The target was a flavin reductase family protein from Bacteroidaceae, possibly just one domain of it, and the binder was a nanobody. The site combined helix, strand and loop surfaces.

Target sequence: MTKGNLNNLDKSFVQNLSNNWALVTSGASDNYNMMTVNWGGIGFLWNKPVLFIFIRPERYTFEFIEKYDYFSLSFLKDDFSNVHEVCGMQSGRYINKIKETNLNPIITKNGCMLFEESILSVECKKIYSHQMSQMNYENHEFHSMIKDKGSDHKMYIAEIIDIWVND

Starting nanobody: QVQLQESGGGLVEAGGSLRLSCLGSGLIDSILYTGWFRQAPGKEREFVASISRDGSYTNYADSVKGRFTISRDNAKNTVYLQMSSLKPEDTAVYYCAGLLPDFYLVWGQGTQVTVSS

Predicted complex (target, then binder):
């Protein structure tokens, strides 16, 4: 992978996230975990480019995101449906997702975990987090969509440190 | 709204076979992957097998590879788990699960499988 820039986060970001999904990866080189997501965003806060992710507390990756300062958001090349079954449906508490997916890790100078199989990866450092709760919904309908499915998400806002691309 | 209902559990002798069924109703076309999990008394729920919506991808836990087969019949909105060469350690409540587009799992009520030695 080679270094990219903010122009790689273009108008297609939301469409790519919702339709093609991504991996959130957190941890150290000897102990990391990942999960499939389709929630997220990019913005500009604190005079910095930022990325938003949303993680439910019951996910194994939540334990890693809470502990480690860095995480990545990676968009894979086509034909990785097996990765998203493992990372979307199963838990790293009980399986070795690294082994089951056969993804090839890359470690940045900050210790952030990326994958060679990615077309685009965003290296992030956490700034702020907040647990979403019923009291903060301006439209009750949206809370009702998730209340019977499990916990609501914890939102993380992170500085975009580097962008990594593959052809 | 998606609902899943398991059937086909029961008592079987070691070495025997059972076929579990998972019937989906509601907005089942939205399910990305369907899978089977199991939970033995006093143990945590564990993954058994999964299948993609079009059936082109399947996955199995190491403990059941070669003995269990997952399949689907989309005309009947049903996912099957064919279990063969059953062992006493396969005794558990088996749950069907569907992965929704927001990456939340919907669960069935479970069906008991008991393998006698």
């Amino acid at each position: 992978m080679t270094k990219g820039n903010l122009n790689n986060l273009d108008k297609s970001f939301v469409q790519n996230l919702s339709n093609n999904w991504a991996l959130v990866t957190s941890g150290a080189s000897d102990n990391y975990n990942m999960m499939t997501v389709n929630w997220g965003g990019i913005g500009f806060l604190w005079n910095k480019p930022v990325l938003f992710i949303f993680i439910r507390p019951e996910r194994y990756t939540f334990e890693f995101i809470e502990k480690y300062d860095y995480f990545s958001l990676s968009f894979l090349k086509d034909d990785f449906s097996n990765v998203h079954e493992v990372c979307g449906m199963q838990s790293g508490r009980y399986i070795n997702k690294i082994k089951e997916t056969n993804l090839n890790p890359i470690i940045t100078k900050n210790g952030c975990m990326l994958f060679e199989e990615s077309i685009l990866s965003v290296e992030c450092k956490k700034i702020y987090s907040h647990q979403m709760s019923q009291m903060n919904y301006e439209n009750h309908e949206f809370h009702s969509m998730i209340k019977d499915k499990g916990s609501d998400h914890k939102m993380y806002i992170a500085e975009i440190i580097d962008i990594w691309v593959n052809d | 709204q998606v609902q899943l209902q398991e059937s086909g559990g029961g008592l079987v002798e070691a070495g025997g076979s059972l076929r579990l069924s998972c019937l989906g109703s509601g907005l089942i076309d939205s399910i990305l992957y369907t899978g089977w999990f199991r939970q033995a008394p006093g143990k945590e729920r564990e993954f058994v097998a999964s299948i993609s919506r079009d059936g082109s991808y399947t996955n199995y836990a190491d403990s059941v590879k070669g003995r269990f087969t997952i399949s689907r019949d989309n005309a009947k909105n049903t996912v099957y788990l064919q279990m063969s060469s059953l062992k006493p350690e396969d005794t558990a409540v088996y749950y069907c699960a569907g992965l929704l587009p927001d990456f939340y799992l919907v669960w069935g009520q479970g069906t008991q499988v008991t393998v006698s030695s």

Numbering runs sequentially along each chain, with no antibody scheme applied. On the target, the site took in a helical stretch around S81 to M89, the strand and loop from M35 to W39, the aromatic W21, and a basic patch of R56, R59 and K149 beside H153. Every structure and every effect on binding described here was computed, and none was measured. Each mutant was built on the best design so far, the incumbent, and compared with it.

## Mutant 1: Y33R

Binder Y33, in CDR1, lay against target E85 and hydrogen-bonded to the backbone of S81. Honestly, the Y33R mutant looked like a step backward in the prediction.

The arginine formed a salt bridge with E85 and reached W21 and M89, but the S81 bond went, as did the hydrogen bonds from binder Y57 to E85 and binder E44 to target Y94. E85 already had several partners, so the new charge may have disturbed more than it added.

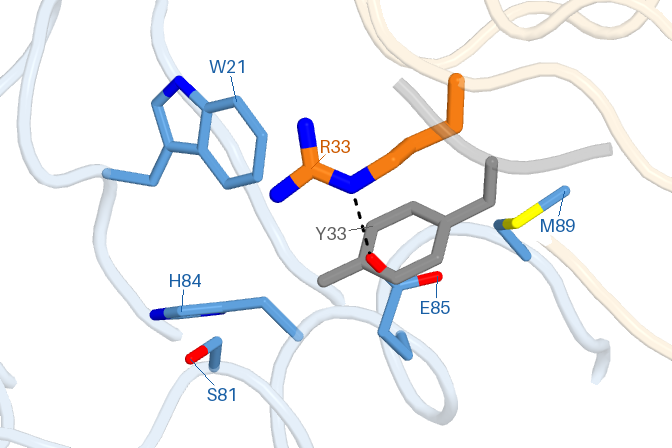
Y33R near target W21, S81, H84, E85 and M89, with the old side chain gray, the new one orange and target residues blue. In every panel, a dashed line is a polar contact in that particular model; the text goes by what most predictions agree on, which may be fewer bonds.

## Mutant 2: L32M+L99H+Y104W

Binder L32 rested on target W21, while in CDR3, L99 covered G88 and M89 and Y104 lay against R56 and K149. Against the incumbent, L32M+L99H+Y104W was predicted to be a far poorer binder.

The complex could not be modelled reliably, so there were no new contacts to read. A polar histidine against M89 is a plausible suspect, though it was not tested alone.

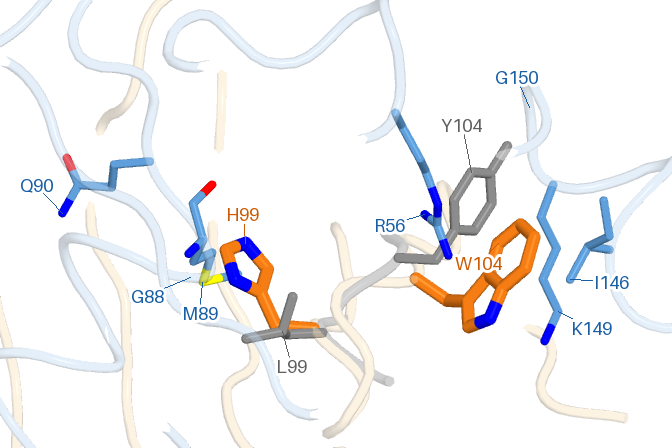
Y104W and L99H, laid onto the earlier design's pose, near target R56, G88, M89, Q90 and K149.

## Mutant 3: G35W

Binder G35, in CDR1, only grazed target M89. Following G35W, the target was expected to be bound far worse than by the incumbent.

Again no trustworthy binding arrangement emerged. There was probably no room for an indole where glycine had been, either against the target or within the nanobody itself.

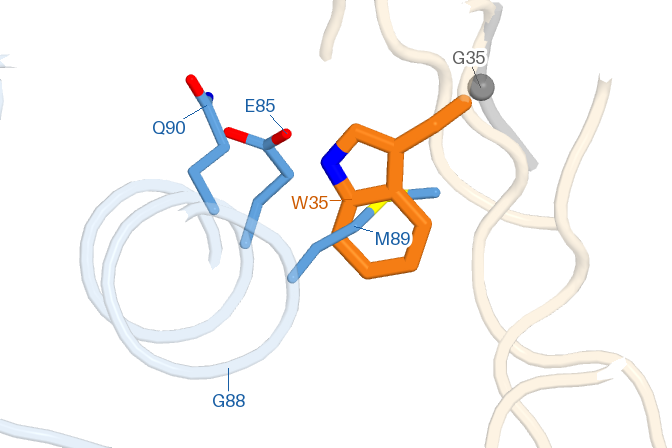
G35W, laid onto the earlier design's pose, near target E85, G88, M89 and Q90.

## Mutant 4: F103Q+Y104R

Binder F103 nestled against target W21, T36, V37 and N38, and its neighbor Y104 against R56 and K149. With F103Q+Y104R, the modelled binder appeared to hold the target much less tightly.

Q103 shifted to M35 and the backbone of F54. R104 found a salt bridge with target D148 but sat close to R56, and binder D102 lost its salt bridge to K149. Putting positive charge into a basic patch likely contributed, as may the loss of the phenyl ring.

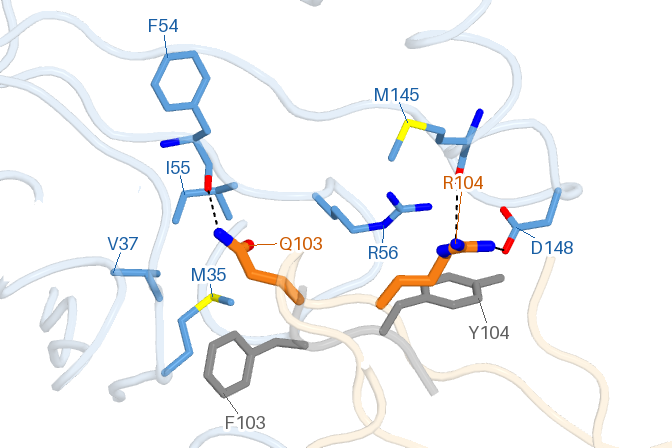
F103Q+Y104R near target M35, V37, F54, R56, M145 and D148.

## Mutant 5: Y33F

This substitution removed only the hydroxyl of binder Y33, the residue that touched target E85 and bonded to the S81 backbone. Y33F left the nanobody a stronger binder by prediction, and it became the incumbent.

F33 settled against S81, H84 and E85. The hydrogen bond was apparently dispensable, and a plain ring may have fitted this helix better than either tyrosine or arginine.

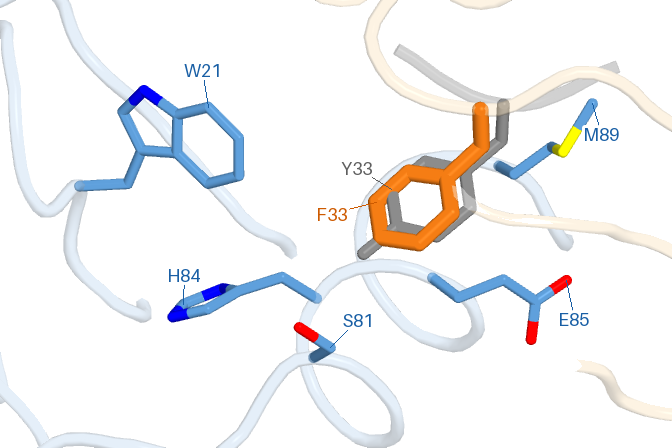
Y33F near target W21, S81, H84, E85 and M89.

## Mutant 6: F33Y+P101G+F103D

Binder F33 lay on the target helix, the P101 backbone bonded to target N38, and F103 contacted W21, T36 to N38 and G88. The predicted classification for F33Y+P101G+F103D was affinity-reducing.

G101 kept the N38 bond, Y33 regained its bond to S81, and D103 swung over to form salt bridges with R56 and R59. Those looked favorable, but this mutant also undid Y33F, so the two CDR3 substitutions could not be judged separately.

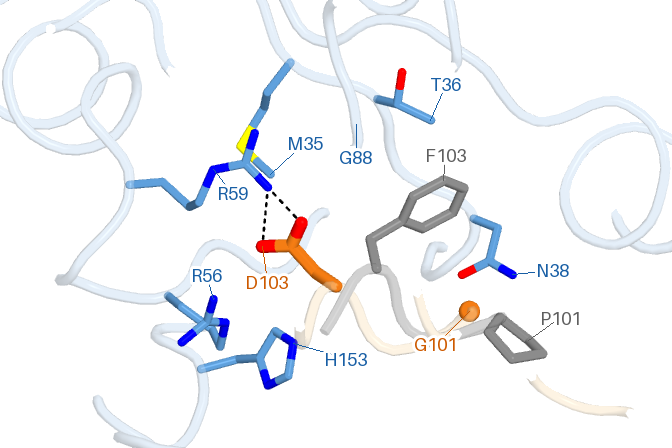
F103D and P101G near target M35, N38, R56, R59 and H153.

## Mutant 7: Y104W

In the incumbent, binder Y104 touched target R56, I146, K149 and H153. Honestly, the Y104W mutant looked like a wash in the model, and the tyrosine stayed.

Tryptophan touched the same residues, so the larger ring seemingly had nothing more to offer. This also suggested that Y104W alone had not sunk mutant 2.

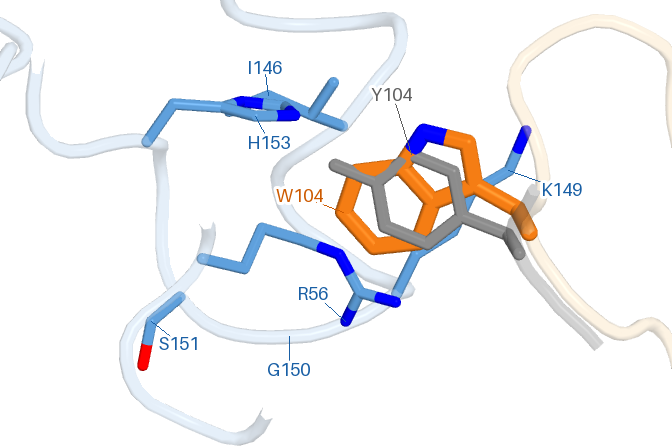
Y104W near target R56, I146, K149 and H153.

## Mutant 8: F103Q+Y104W

Binder F103 was still against target W21 and the T36 to N38 stretch, with Y104 on the basic patch. Against the incumbent, F103Q+Y104W was predicted to make a poorer binder.

Q103 moved to M35 and R56 and bonded to the F54 and R56 backbones, while W104 kept only R56 and K149. Binder P101 lost its bond to N38, and binder F37 came off M89. Since Y104W alone was neutral, F103Q was the likelier cause: its hydrogen bonds apparently did not repay the lost aromatic packing.

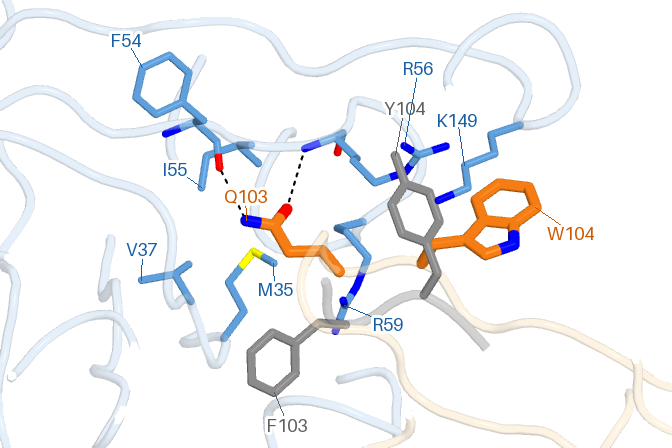
F103Q+Y104W near target M35, V37, F54, R56, R59 and K149.

## Mutant 9: A97H+Y104D

Binder A97, at the base of CDR3, made only glancing contact with target M89, and Y104 spanned R56, I146, K149 and H153. Following A97H+Y104D, the target was expected to be bound much more weakly.

D104 formed salt bridges with R56 and K149 but gave up I146 and H153. H97 pressed on M89, and binder F37 lost its contact there. Crowding around the methionine may have outweighed the charge pairing, although neither substitution was isolated.

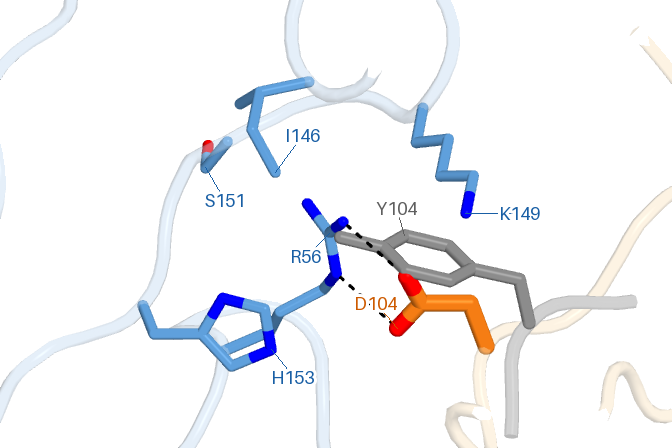
Y104D near target R56, I146, K149, S151 and H153.

## Mutant 10: L32K+P101G+Y104W

Binder L32 sat on target W21, the P101 backbone bonded to N38, and Y104 lay on the basic patch. With L32K+P101G+Y104W, the nanobody appeared in the prediction to bind far less tightly.

All three positions kept their partners, and W104 added G150, so the contacts did not explain the drop. One possibility is that glycine loosened a loop that still had bulky rings to place at 103 and 104.

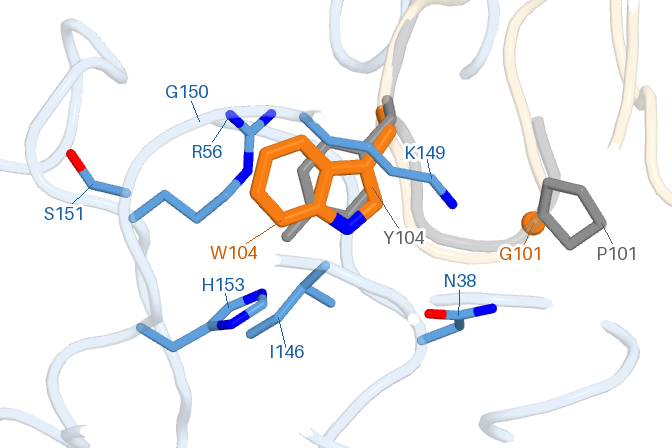
Y104W and P101G near target N38, R56, I146, K149, G150 and H153.

## Mutant 11: L32Y+Y57N+L99Q

Binder L32 contacted target W21, and L99 contacted G88 and M89. Y57, in CDR2, lay along S81, N82 and E85 and hydrogen-bonded to E85. L32Y+Y57N+L99Q left the nanobody a much weaker binder by computation.

The model could not place it with any confidence. As in mutant 2, position 32 had changed and L99 had turned polar. That hinted at a need for a hydrophobic residue at 99, but shortening Y57 could also have mattered.

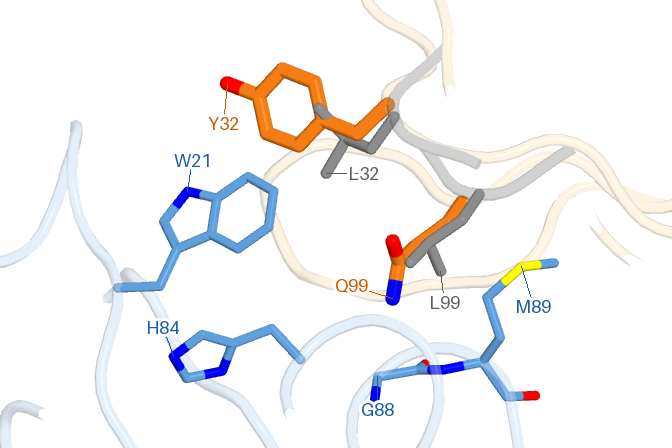
L99Q and L32Y near target W21, H84, G88 and M89.

## Mutant 12: L32K+P101G+F103D

Here too binder L32 started on target W21 and P101 was bonded to N38, while F103 touched W21, T36 to N38 and G88. The predicted classification for L32K+P101G+F103D was affinity-enhancing, and all three substitutions were carried forward.

K32 stayed on W21 and added a hydrogen bond to the N19 backbone. G101 bonded to N38 backbone to backbone, and D103 formed salt bridges with R56 and R59 while touching M35 and H153. Binder F33 and L99 both picked up W21, which the old F103 had contacted.

The combination seemed to matter. L32K+P101G had fared badly alongside Y104W, and P101G+F103D had lost alongside F33Y. My reading is that a flexible loop paid off when aspartate could anchor it to the arginines and F33 remained in place.

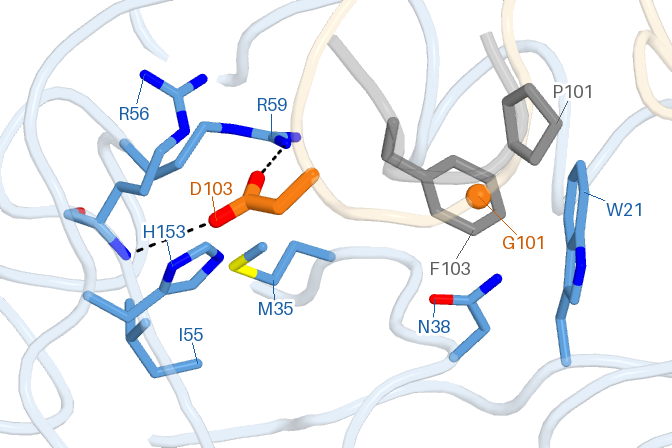
F103D and P101G near target W21, M35, N38, R56, R59 and H153.

## Mutant 13: D102Q+Y104N

Binder D102 now touched target W39 and bonded to N38 through its backbone. Y104 covered R56, I146, K149, G150 and H153 and bonded to the S151 backbone. Honestly, the D102Q+Y104N mutant looked like an improvement in the model, and it took over as incumbent.

Q102 lay along M35, V37, N38 and W39, hydrogen-bonding to the backbones of N38, W39 and F54. N104 merely brushed K149, D103 gained a bond to H153, and G101 lost its bond to N38. Glutamine's longer reach and its ability to both donate and accept hydrogen bonds probably suited this exposed backbone, though dropping the ring at 104 may also have let the loop settle.

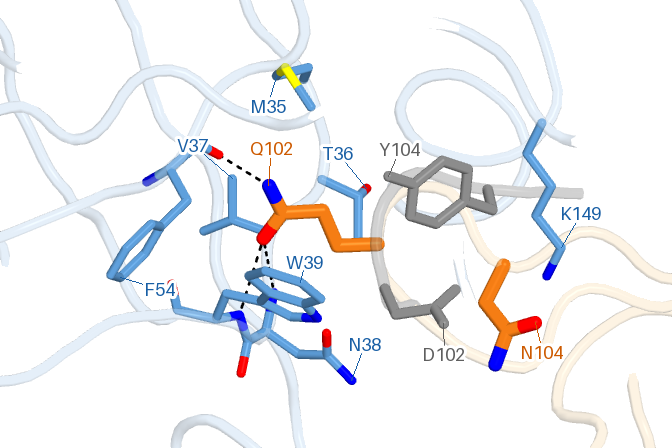
D102Q+Y104N near target M35, V37, N38, W39, F54 and K149.

## Mutant 14: Y57Q+L100T

Binder Y57 lay against target N82 and E85 and hydrogen-bonded to E85, whereas L100 scarcely reached W21 and N38. Against the incumbent, Y57Q+L100T was predicted to give a far poorer binder.

Q57 kept only N82, and T100 stayed peripheral. Binder F33 slipped off N82 and H84, and Q102 off M35, although D103 gained a salt bridge with R56. Losing the tyrosine's hold on E85 was the most visible explanation, but L100T might also have altered the loop.

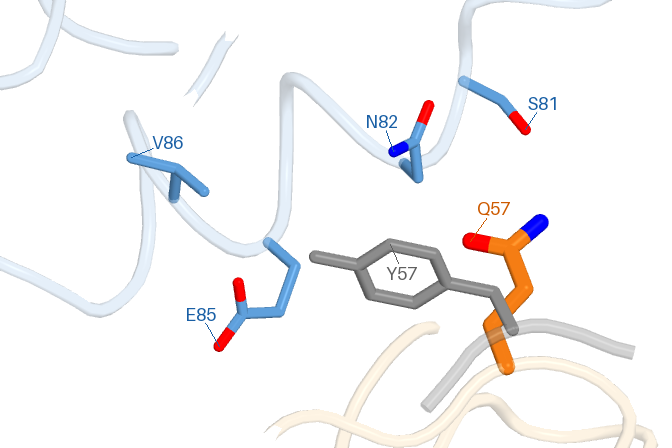
Y57Q near target S81, N82, E85 and V86.

## Mutant 15: K32Y+T34I+A97D

Binder K32 rested on target W21 and bonded to the N19 backbone, while T34 and A97 only skirted M89. Following K32Y+T34I+A97D, the target was expected to be bound far worse than by the incumbent.

Contacts at these positions hardly changed. Elsewhere some polar interactions appeared, while F33 lost its packing on N82, Q102 on M35 and D103 on R56. The contacts offered no clear cause, although a charge at the probably buried position 97 could have been costly.

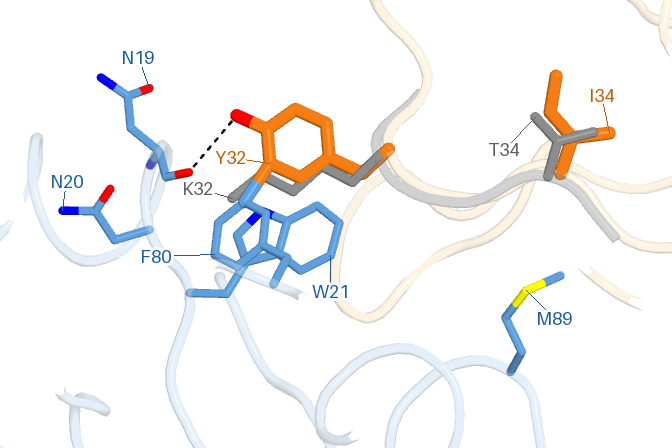
K32Y and T34I near target N19, N20, W21, F80 and M89.

## Mutant 16: A97G

Binder A97 was still only on the fringe of target M89. With A97G, the nanobody appeared by prediction to bind about as tightly, so the alanine stayed.

Glycine was just as peripheral. The methyl group apparently contributed little, whereas both mutants with a larger residue here had fared badly, albeit with other substitutions present.

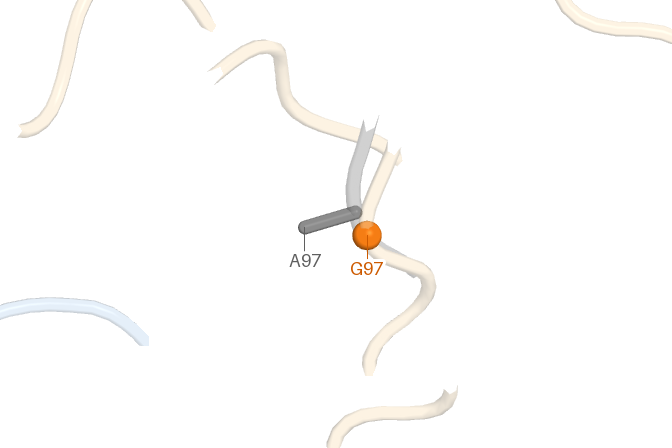
A97G, with no target residue close enough to be drawn.

## The overall best and what this target wants

The best design was mutant 13, carrying L32K+Y33F+P101G+D102Q+F103D+Y104N relative to the start. It was predicted to bind far better than the starting nanobody, with a confidently modelled interface.

Final sequence: QVQLQESGGGLVEAGGSLRLSCLGSGLIDSIKFTGWFRQAPGKEREFVASISRDGSYTNYADSVKGRFTISRDNAKNTVYLQMSSLKPEDTAVYYCAGLLGQDNLVWGQGTQVTVSS

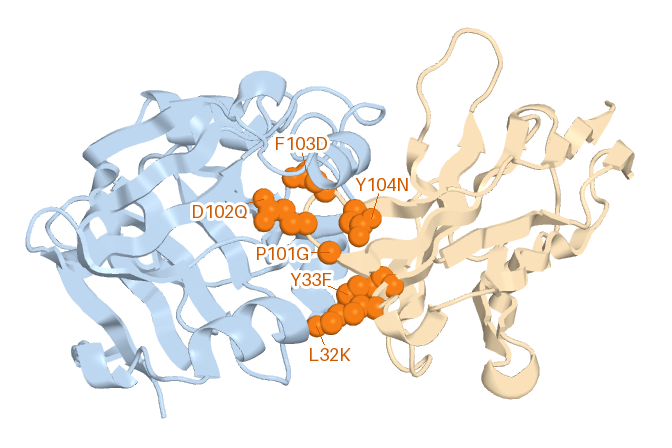
The whole final complex, with the target pale blue, the binder pale orange and the side chains that differ from the start as orange spheres.

On the target helix, the predictions favored a plain aromatic ring at binder position 33, with S50, Y57 and N59 hydrogen-bonding to target E85. Target M89 was covered by the hydrophobic binder residues F33, F37, L99 and L105. Framework F47 and E44 held target Q90 and Y94, though neither was varied.

At the CDR3 tip, they favored glycine at 101, glutamine at 102 to pair with the target backbone at N38, W39 and F54, and aspartate at 103 facing R56, R59 and H153. Position 104 needed no ring in that setting, and lysine at 32 bridged target W21 and N19. These gains came in groups and are best kept together.

The predictions argued against bulk at binder position 35 and against arginine or tyrosine at 33. With less certainty, because other substitutions came along, they also disfavored glutamine at 103, positive charge at 104, polar residues at 99, anything larger than alanine at 97, and giving up Y57.